# Mutating an antibody Fv against the acyl carrier protein MbtL

The target is MbtL, an acyl carrier protein from Mycobacteriales, or possibly one domain of it.

Target sequence: MSTEVAEKLEKILRGELAVSANEITRDKLLIDDLGLDSVGFALGLVLIEEQFGVTLTEDQLLVCDSFGDLVDIVSAGQATASSEATSALAE

The binder is an antibody Fv with a heavy and a light chain, each numbered sequentially.

Starting design: VH: EVQLVESGGGLVQPGGSLRLSCAASGFISIVSTMHWVRQAPGKGLEWVASISLTYGRTYYADSVKGRFTISADTSKNTAYLQMNSLRAEDTAVYYCARISLGFDGSPLTLQYYWGQGTLVTVSS VL: DIQMTQSPSSLSASVGDRVTITCRASQDIFSIFAWYQQKPGKAPKLLIYSATILESGVPSRFSGSRSGTDFTLTISSLQPEDFATYYCQQYSARSRRLTFGQGTKVEIK

Computed backbone of the complex, before any changes:
């Protein structure tokens, strides 16, 4: 669920990426509001792959404007990975 | 198939107004931005304005701030450019463009789309 | 604002020549880079995205490279259909602005 993805992403942001914002809502801008820089984006790619199994390029992440965009992209990537696994098992 | 179709161009006097539309069809995306890019006769490409379709954030070139307004109606898959206080230097072909991140098989894919353009002529 | 300085503004070349076009971005490392081809009366056509990735259906004679803020489009062996104007383009993640180079017109010699 996108709520679970949002909670895990918030943990990554607050923990490994050291985001100190009081509120991390869907409308918060990754750069202007949450303060991510090039190091933060690079670490974010690795952590997203590790925790969600979703592989993104830097350019794909840079197209995301807000936290909500990031949640939606990771959720879609995770759902596709889950769907592929489910299709293989359903036969 | 993805299509972007601009409309609303024409001849207008200086100080006048015109509204352009960019109708999009045939796409599935998770994150998209719509852009207006113009090209004066014999000149290069100039970015005009952008809108992020998720939250409706808008961005403008300095040359058009205060005169142009970009908007979108996501229920109609259409972006608009309201152009007020038009000047002769606004004469150009106006293209709409879309940069999208959507799902195309296993990996997410960056996709770029352009319309054919609509001519705006600002002349006495 | 990010400025894209594209060079040369025009060049003359023969079929079969290797053509190199350069674009220098002002200092913004949070950017997505693309190269376009445009023929008269037509919309720009994407050639290269993410600085180096060839768009589907674009001939392999086109390639892109990046070194820091310097970007290069190369046509390894120019063909008659390649006579056109080429633009670099930057999309800034920070400002959400698109910035185009001034264009390079490639003409037959």
């Amino acid at each position: 669920m996108s709520t679970e993805v949002a909670e895990k992403l918030e943990k990554i942001l607050r923990g490994e990426l050291a985001v100190s914002a009081n509120e991390i809502t869907r409308d918060k801008l990754l750069i202007d509001d949450l303060g991510l820089d090039s190091v933060g984006f690079a670490l974010g790619l690795v952590l997203i792959e590790e925790q969600f199994g979703v592989t993104l390029t830097e350019d794909q992440l840079l197209v995301c404007d807000s936290f909500g965009d990031l949640v939606d992209i990771v959720s879609a990537g995770q759902a596709t990975a889950s769907s592929e696994a489910t299709s293989a098992l359903a036969e | 198939e993805v299509q972007l179709v601009e409309s609303g161009g024409g001849l207008v006097q200086p100080g006048g107004s015109l509204r352009l539309s960019c109708a999009a069809s045939g796409f599935i995306s998770i994150v998209s931005t719509m852009h207006w890019v113009r090209q004066a006769p014999g000149k290069g490409l100039e970015w005009v304005a952008s809108i992020s379709l998720t939250y409706g954030r808008t961005y403008y070139a300095d040359s058009v701030k205060g005169r142009f307004t970009i908007s979108a109606d996501t229920s109609k898959n259409t972006a608009y450019l309201q152009m007020n206080s038009l000047r002769a230097e606004d004469t150009a072909v106006y293209y709409c463009a879309r940069i999208s991140l959507g799902f195309d098989g296993s990996p997410l894919t960056l996709q770029y789309y352009w319309g054919q353009g609509t001519l705006v002529t600002v002349s006495s | 604002d990010i400025q894209m300085t594209q060079s040369p503004s025009s060049l003359s070349a023969s079929v079969g020549d290797r053509v190199t076009i350069t674009c220098r971005a002002s200092q913004d490392i949070f950017s997505i880079f693309a190269w376009y081809q445009q023929k008269p009366g037509k919309a720009p056509k994407l050639l290269i995205y993410s600085a180096t990735i060839l768009e589907s259906g674009v001939p392999s004679r086109f390639s892109g490279s990046r070194s820091g803020t310097d970007f290069t489009l190369t046509i390894s062996s120019l063909q008659p259909e390649d006579f056109a104007t080429y633009y670099c383009q930057q999309y800034s993640a920070r400002s959400r602005r698109l910035t185009f180079g001034q264009g390079t017109k490639v003409e037959i010699k």

The site on MbtL spans helices and loops, mixing hydrophobic residues such as Leu62, Val63 and Ile73 with acidic ones such as Asp59, Asp65 and Asp69.

Every structure and binding outcome here is computed, not measured. Each round mutates the best design so far, called the reference, and is compared with it.

## Round 1: heavy F103W / light S50D

Q: Heavy Phe103 rests on the target's Ala76, Gly77 and Thr80, and light Ser50 hydrogen-bonds to its Asp59. Should I prioritize F103W/S50D when choosing binders to make?

A: No, deprioritize it; predicted binding falls. Trp103 loses the Gly77 contact, while Asp50 gives up the hydrogen bond and puts negative charge beside the target's Glu58 and Asp59. Repulsion is a plausible cause, but the two mutations are not tested separately.

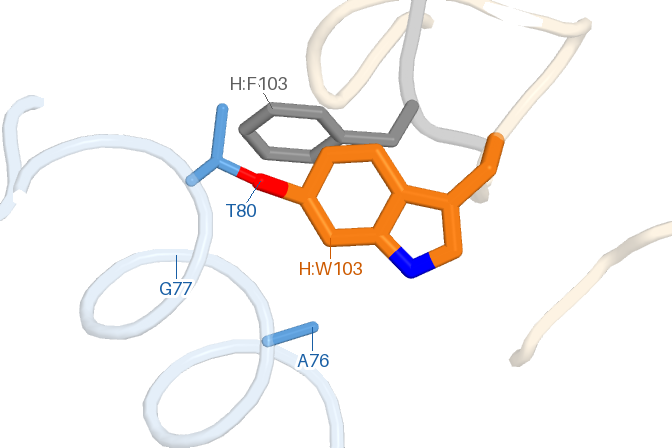
Heavy F103W near Ala76, Gly77 and Thr80, with the old side chain gray, the new one orange and target residues blue. In every panel, a dashed line is a polar contact in that particular model; the description keeps to bonds found in a majority of the models.

## Round 2: heavy T109N

Q: Heavy Thr109, in CDR-H3, only grazes the target's Gln60. Is T109N favourable or unfavourable for binding?

A: Neither; it looks neutral in the prediction, and Thr109 stays. Asparagine grazes Gln60 too, so this peripheral position probably contributes little with either polar side chain.

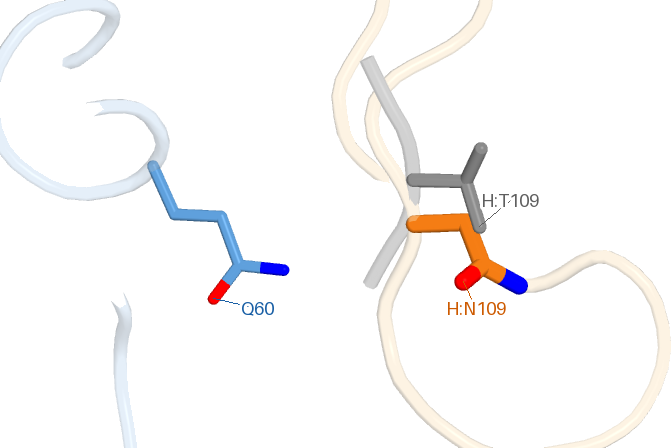
Heavy T109N beside the target's Gln60.

## Round 3: heavy Y55F

Q: Heavy Tyr55, in CDR-H2, lies against the target's Arg26, Asp27 and Ser66 and hydrogen-bonds to Arg26. May I ask whether Y55F is bad news for binding?

A: No, it's good news for predicted binding, and Y55F enters the reference. Phenylalanine keeps the same neighbours without the hydrogen bond, so the ring seems to be what counts. The hydroxyl may cost more to strip of water than its bond repays. Nearby, heavy Ser52 replaces heavy Tyr59 as a hydrogen-bond partner of the target's Asp65.

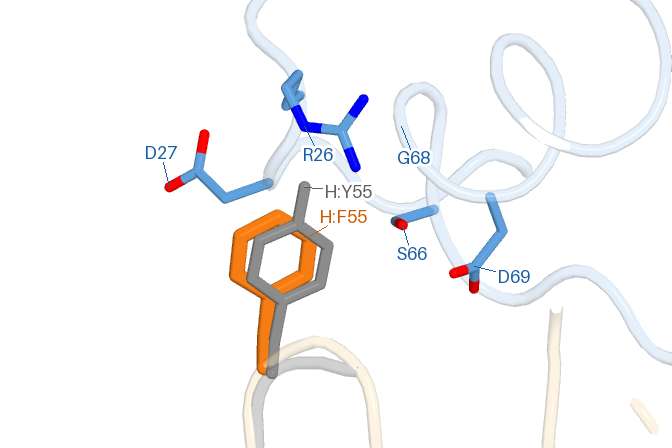
Heavy Y55F among the target's Arg26, Asp27, Ser66, Gly68 and Asp69.

## Round 4: heavy S29D/S52T

Q: Heavy Ser29 has no lasting contact with the target, while heavy Ser52 hydrogen-bonds to its Asp65. How does S29D/S52T fare against the reference?

A: It is predicted to fare better, and both mutations carry forward. Asp29 makes no lasting contact either, and Thr52 only brushes Asp65. These contacts do not explain the gain, and neither mutation can take the credit alone.

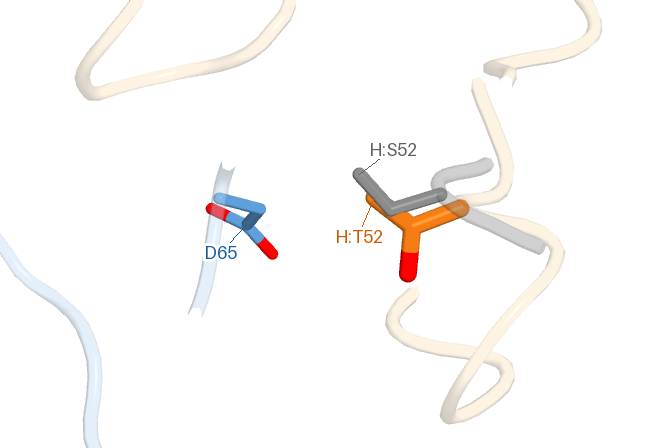
Heavy S52T beside the target's Asp65.

## Round 5: heavy T54S

Q: Heavy Thr54 hydrogen-bonds to the target's Asp69. Is the Fv a worse binder after T54S?

A: No, it is expected to bind about the same, so Thr54 remains. Serine makes the same bond, suggesting that threonine's methyl group is dispensable here.

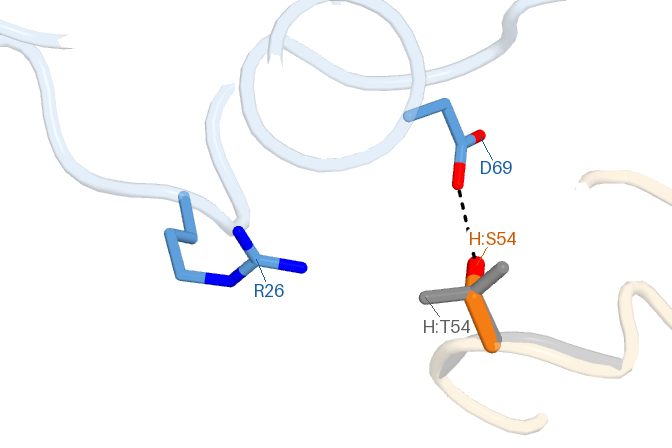
Heavy T54S near the target's Arg26 and Asp69.

## Round 6: heavy L101Y

Q: Heavy Leu101, in CDR-H3, nestles against the target's Gln60 and Ile73. Is the L101Y variant a poorer binder than the reference?

A: Yes, a far poorer one in the prediction, and Leu101 stays. Tyrosine reaches the same residues, but heavy Phe103 loses touch with the target's Ala76, and heavy Leu108 with its Ile73. The bulky ring probably pries the rest of the loop away from the helix.

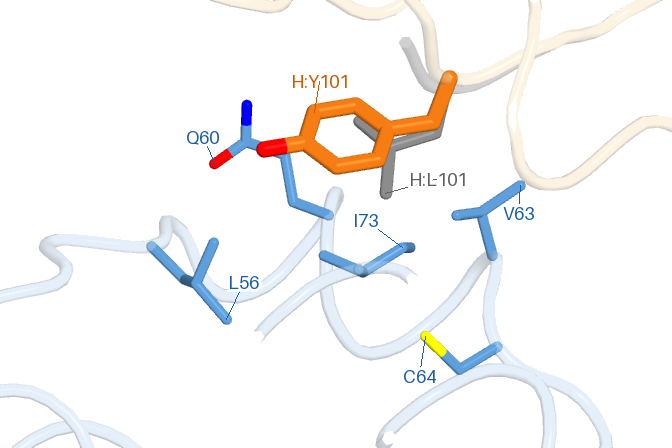
Heavy L101Y among the target's Leu56, Gln60, Val63, Cys64 and Ile73.

## Round 7: light I32R

Q: Light Ile32, in CDR-L1, sits against the target's Asp59 and Leu62. Should I put I32R high on my list?

A: No, move it down; predicted binding falls sharply. The variant cannot be placed reliably on the target, so its contacts are unknown. Despite the nearby acid, a long, charged side chain may be a poor substitute for isoleucine's compact fit against Leu62.

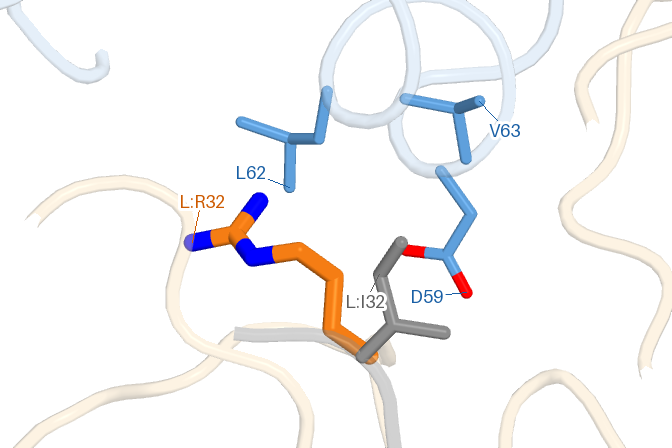
Light I32R, overlaid on the earlier design's pose, near the target's Asp59, Leu62 and Val63.

## Round 8: heavy S106Q

Q: Heavy Ser106, in CDR-H3, hydrogen-bonds to the target's Glu84. Does S106Q help or hurt binding?

A: Neither; the computed outcome is about level, and the reference stands. Glutamine loses the bond and only skims the target's Thr80. The bond may be worth little because water can readily replace it.

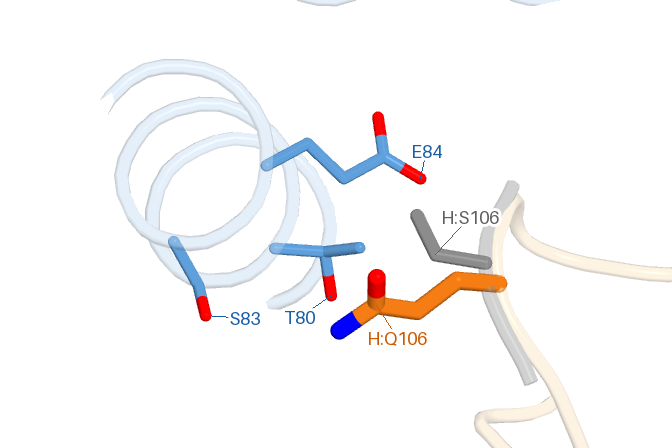
Heavy S106Q near the target's Thr80, Ser83 and Glu84.

## Round 9: heavy S106G

Q: Glycine removes the side chain with which heavy Ser106 reaches the target's Glu84. Would S106G be bad news for binding?

A: No, it is predicted to be neither good nor bad, and serine stays. Gly106 makes no lasting contact, and a few contacts elsewhere drop out, including light Arg94's salt bridge to the target's Asp32. Together with round 8, this suggests that the Glu84 bond is optional.

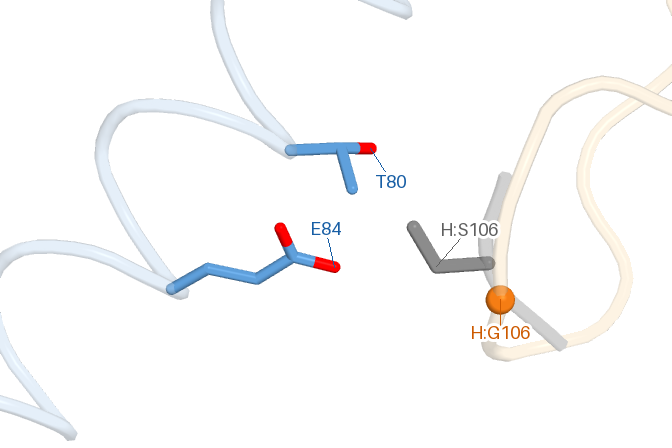
Heavy S106G near the target's Thr80 and Glu84.

## Round 10: heavy V31I

Q: Heavy Val31, in CDR-H1, fits against the target's Val63, Asp69 and Ile73. How does V31I compare with the reference?

A: It fares worse in the prediction, so Val31 remains. Isoleucine keeps Asp69 and Ile73 but trades Val63 for Cys64. The space seems sized for valine, with even one extra carbon disturbing the fit.

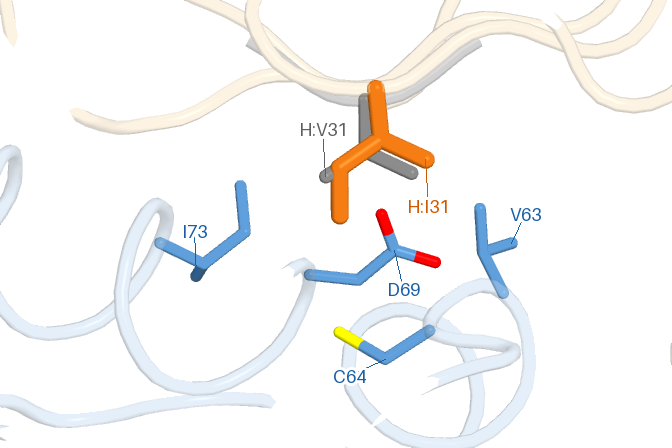
Heavy V31I among the target's Val63, Cys64, Asp69 and Ile73.

## Round 11: heavy Y59D

Q: Heavy Tyr59, in CDR-H2, now makes only glancing contact with the target's Asp65. Does the Fv bind worse after Y59D?

A: No, it is predicted to bind better, and Y59D joins the reference. The new aspartate has no lasting target contact. Light Arg94 and Arg96 gain contacts with the target's Ile31 and Val63, respectively, while heavy Arg57 loses its hydrogen bond to the target's Asp27 backbone. Removing the ring may let CDR-L3 settle closer, though the contacts leave the cause uncertain.

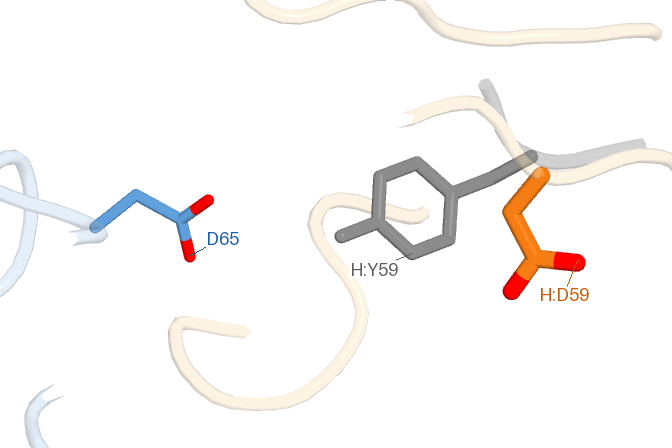
Heavy Y59D near the target's Asp65.

## Round 12: heavy L108I

Q: Heavy Leu108 leans on the target's Ile73 and hydrogen-bonds to its Gln60 through the backbone. Is L108I a poorer binder than the reference?

A: No, it is modelled as an equivalent binder, and Leu108 stays. Isoleucine preserves both interactions, probably because the backbone bond needs no particular side chain and either isomer can cover Ile73.

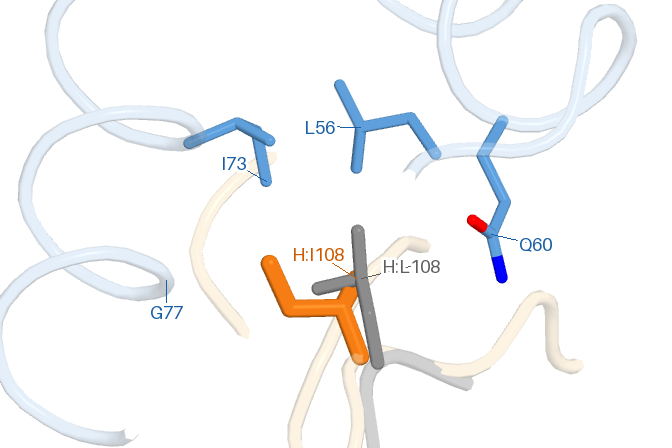
Heavy L108I among the target's Leu56, Gln60, Ile73 and Gly77.

## Round 13: heavy R57N

Q: Heavy Arg57 lies along the target's Leu29 and forms a salt bridge with its Asp65. Does R57N deserve priority?

A: No; predicted binding drops steeply, and arginine is kept. Asparagine hydrogen-bonds to Asp65 but loses the salt bridge and the Leu29 contact. The pose shifts, and heavy Phe103 and Leu108 slip off the target's Ala76 and Ile73. Arginine's charge and reach together appear to anchor the Fv.

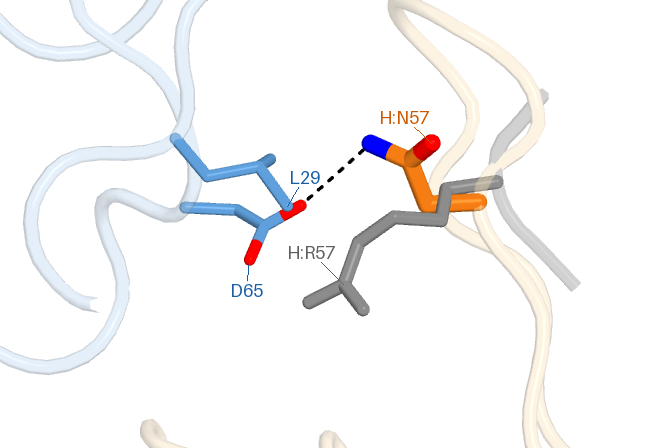
Heavy R57N near the target's Leu29 and Asp65.

## Round 14: light I32L

Q: Light Ile32 still contacts the target's Asp59 and Leu62. Is I32L favourable or unfavourable for binding?

A: Unfavourable in the prediction, so Ile32 stays. Leucine touches the same residues, and the contacts alone do not explain the loss. Since arginine also fares worse, this position may need isoleucine's beta-branched shape as well as its hydrophobicity.

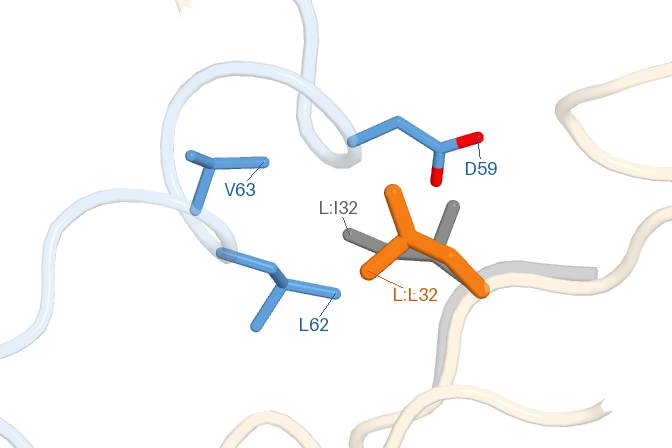
Light I32L near the target's Asp59, Leu62 and Val63.

## Round 15: light Y91F

Q: Light Tyr91, in CDR-L3, has no lasting contact with the target. Might I ask if Y91F is bad news for binding?

A: No, predicted binding is about unchanged, and Tyr91 remains. Phenylalanine just grazes the target's Leu62 and Val63, so the hydroxyl seems to matter little.

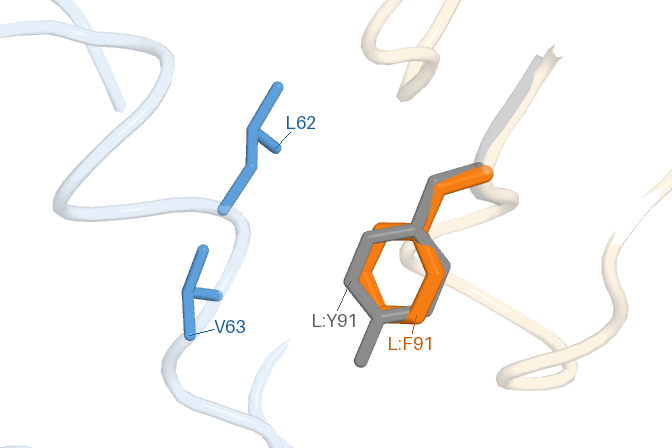
Light Y91F near the target's Leu62 and Val63.

## The final design

The best design is the round 11 reference, carrying heavy S29D/S52T/Y55F/Y59D. It is predicted to bind far better than the start, with a confidently modelled interface.

Final design: VH: EVQLVESGGGLVQPGGSLRLSCAASGFIDIVSTMHWVRQAPGKGLEWVASITLTFGRTDYADSVKGRFTISADTSKNTAYLQMNSLRAEDTAVYYCARISLGFDGSPLTLQYYWGQGTLVTVSS VL: DIQMTQSPSSLSASVGDRVTITCRASQDIFSIFAWYQQKPGKAPKLLIYSATILESGVPSRFSGSRSGTDFTLTISSLQPEDFATYYCQQYSARSRRLTFGQGTKVEIK

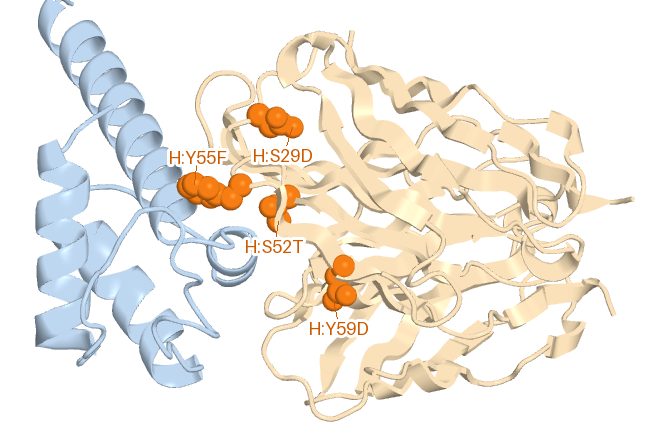
The whole final complex, with the target pale blue, the binder pale orange and side chains that differ from the start as orange spheres.

## What MbtL wants from a binder

The predictions favor closely fitted aliphatic side chains over the target's Leu62, Val63 and Ile73: valine at heavy 31, leucine at heavy 101 and isoleucine at light 32. Heavy 108 accepts leucine or isoleucine.

Around the target's loops, they favor arginine at heavy 57, spanning Leu29 and Asp65, and phenylalanine over tyrosine at heavy 55. Serine or threonine at heavy 54 serves the target's Asp69. Light Arg94 and Arg96 also pair with target acids in the model, though neither is tested by mutation.

Aspartate is favored over tyrosine at heavy 59, and heavy S29D/S52T is supported only as a pair. Heavy 106, heavy 109 and light 91 tolerate the substitutions tried.

The predictions argue against extra bulk at heavy 31 or 101, reshaping light 32, and replacing heavy Arg57 with a short, neutral residue. More tentatively, they discourage an acid at light 50, which faces the target's Glu58 and Asp59.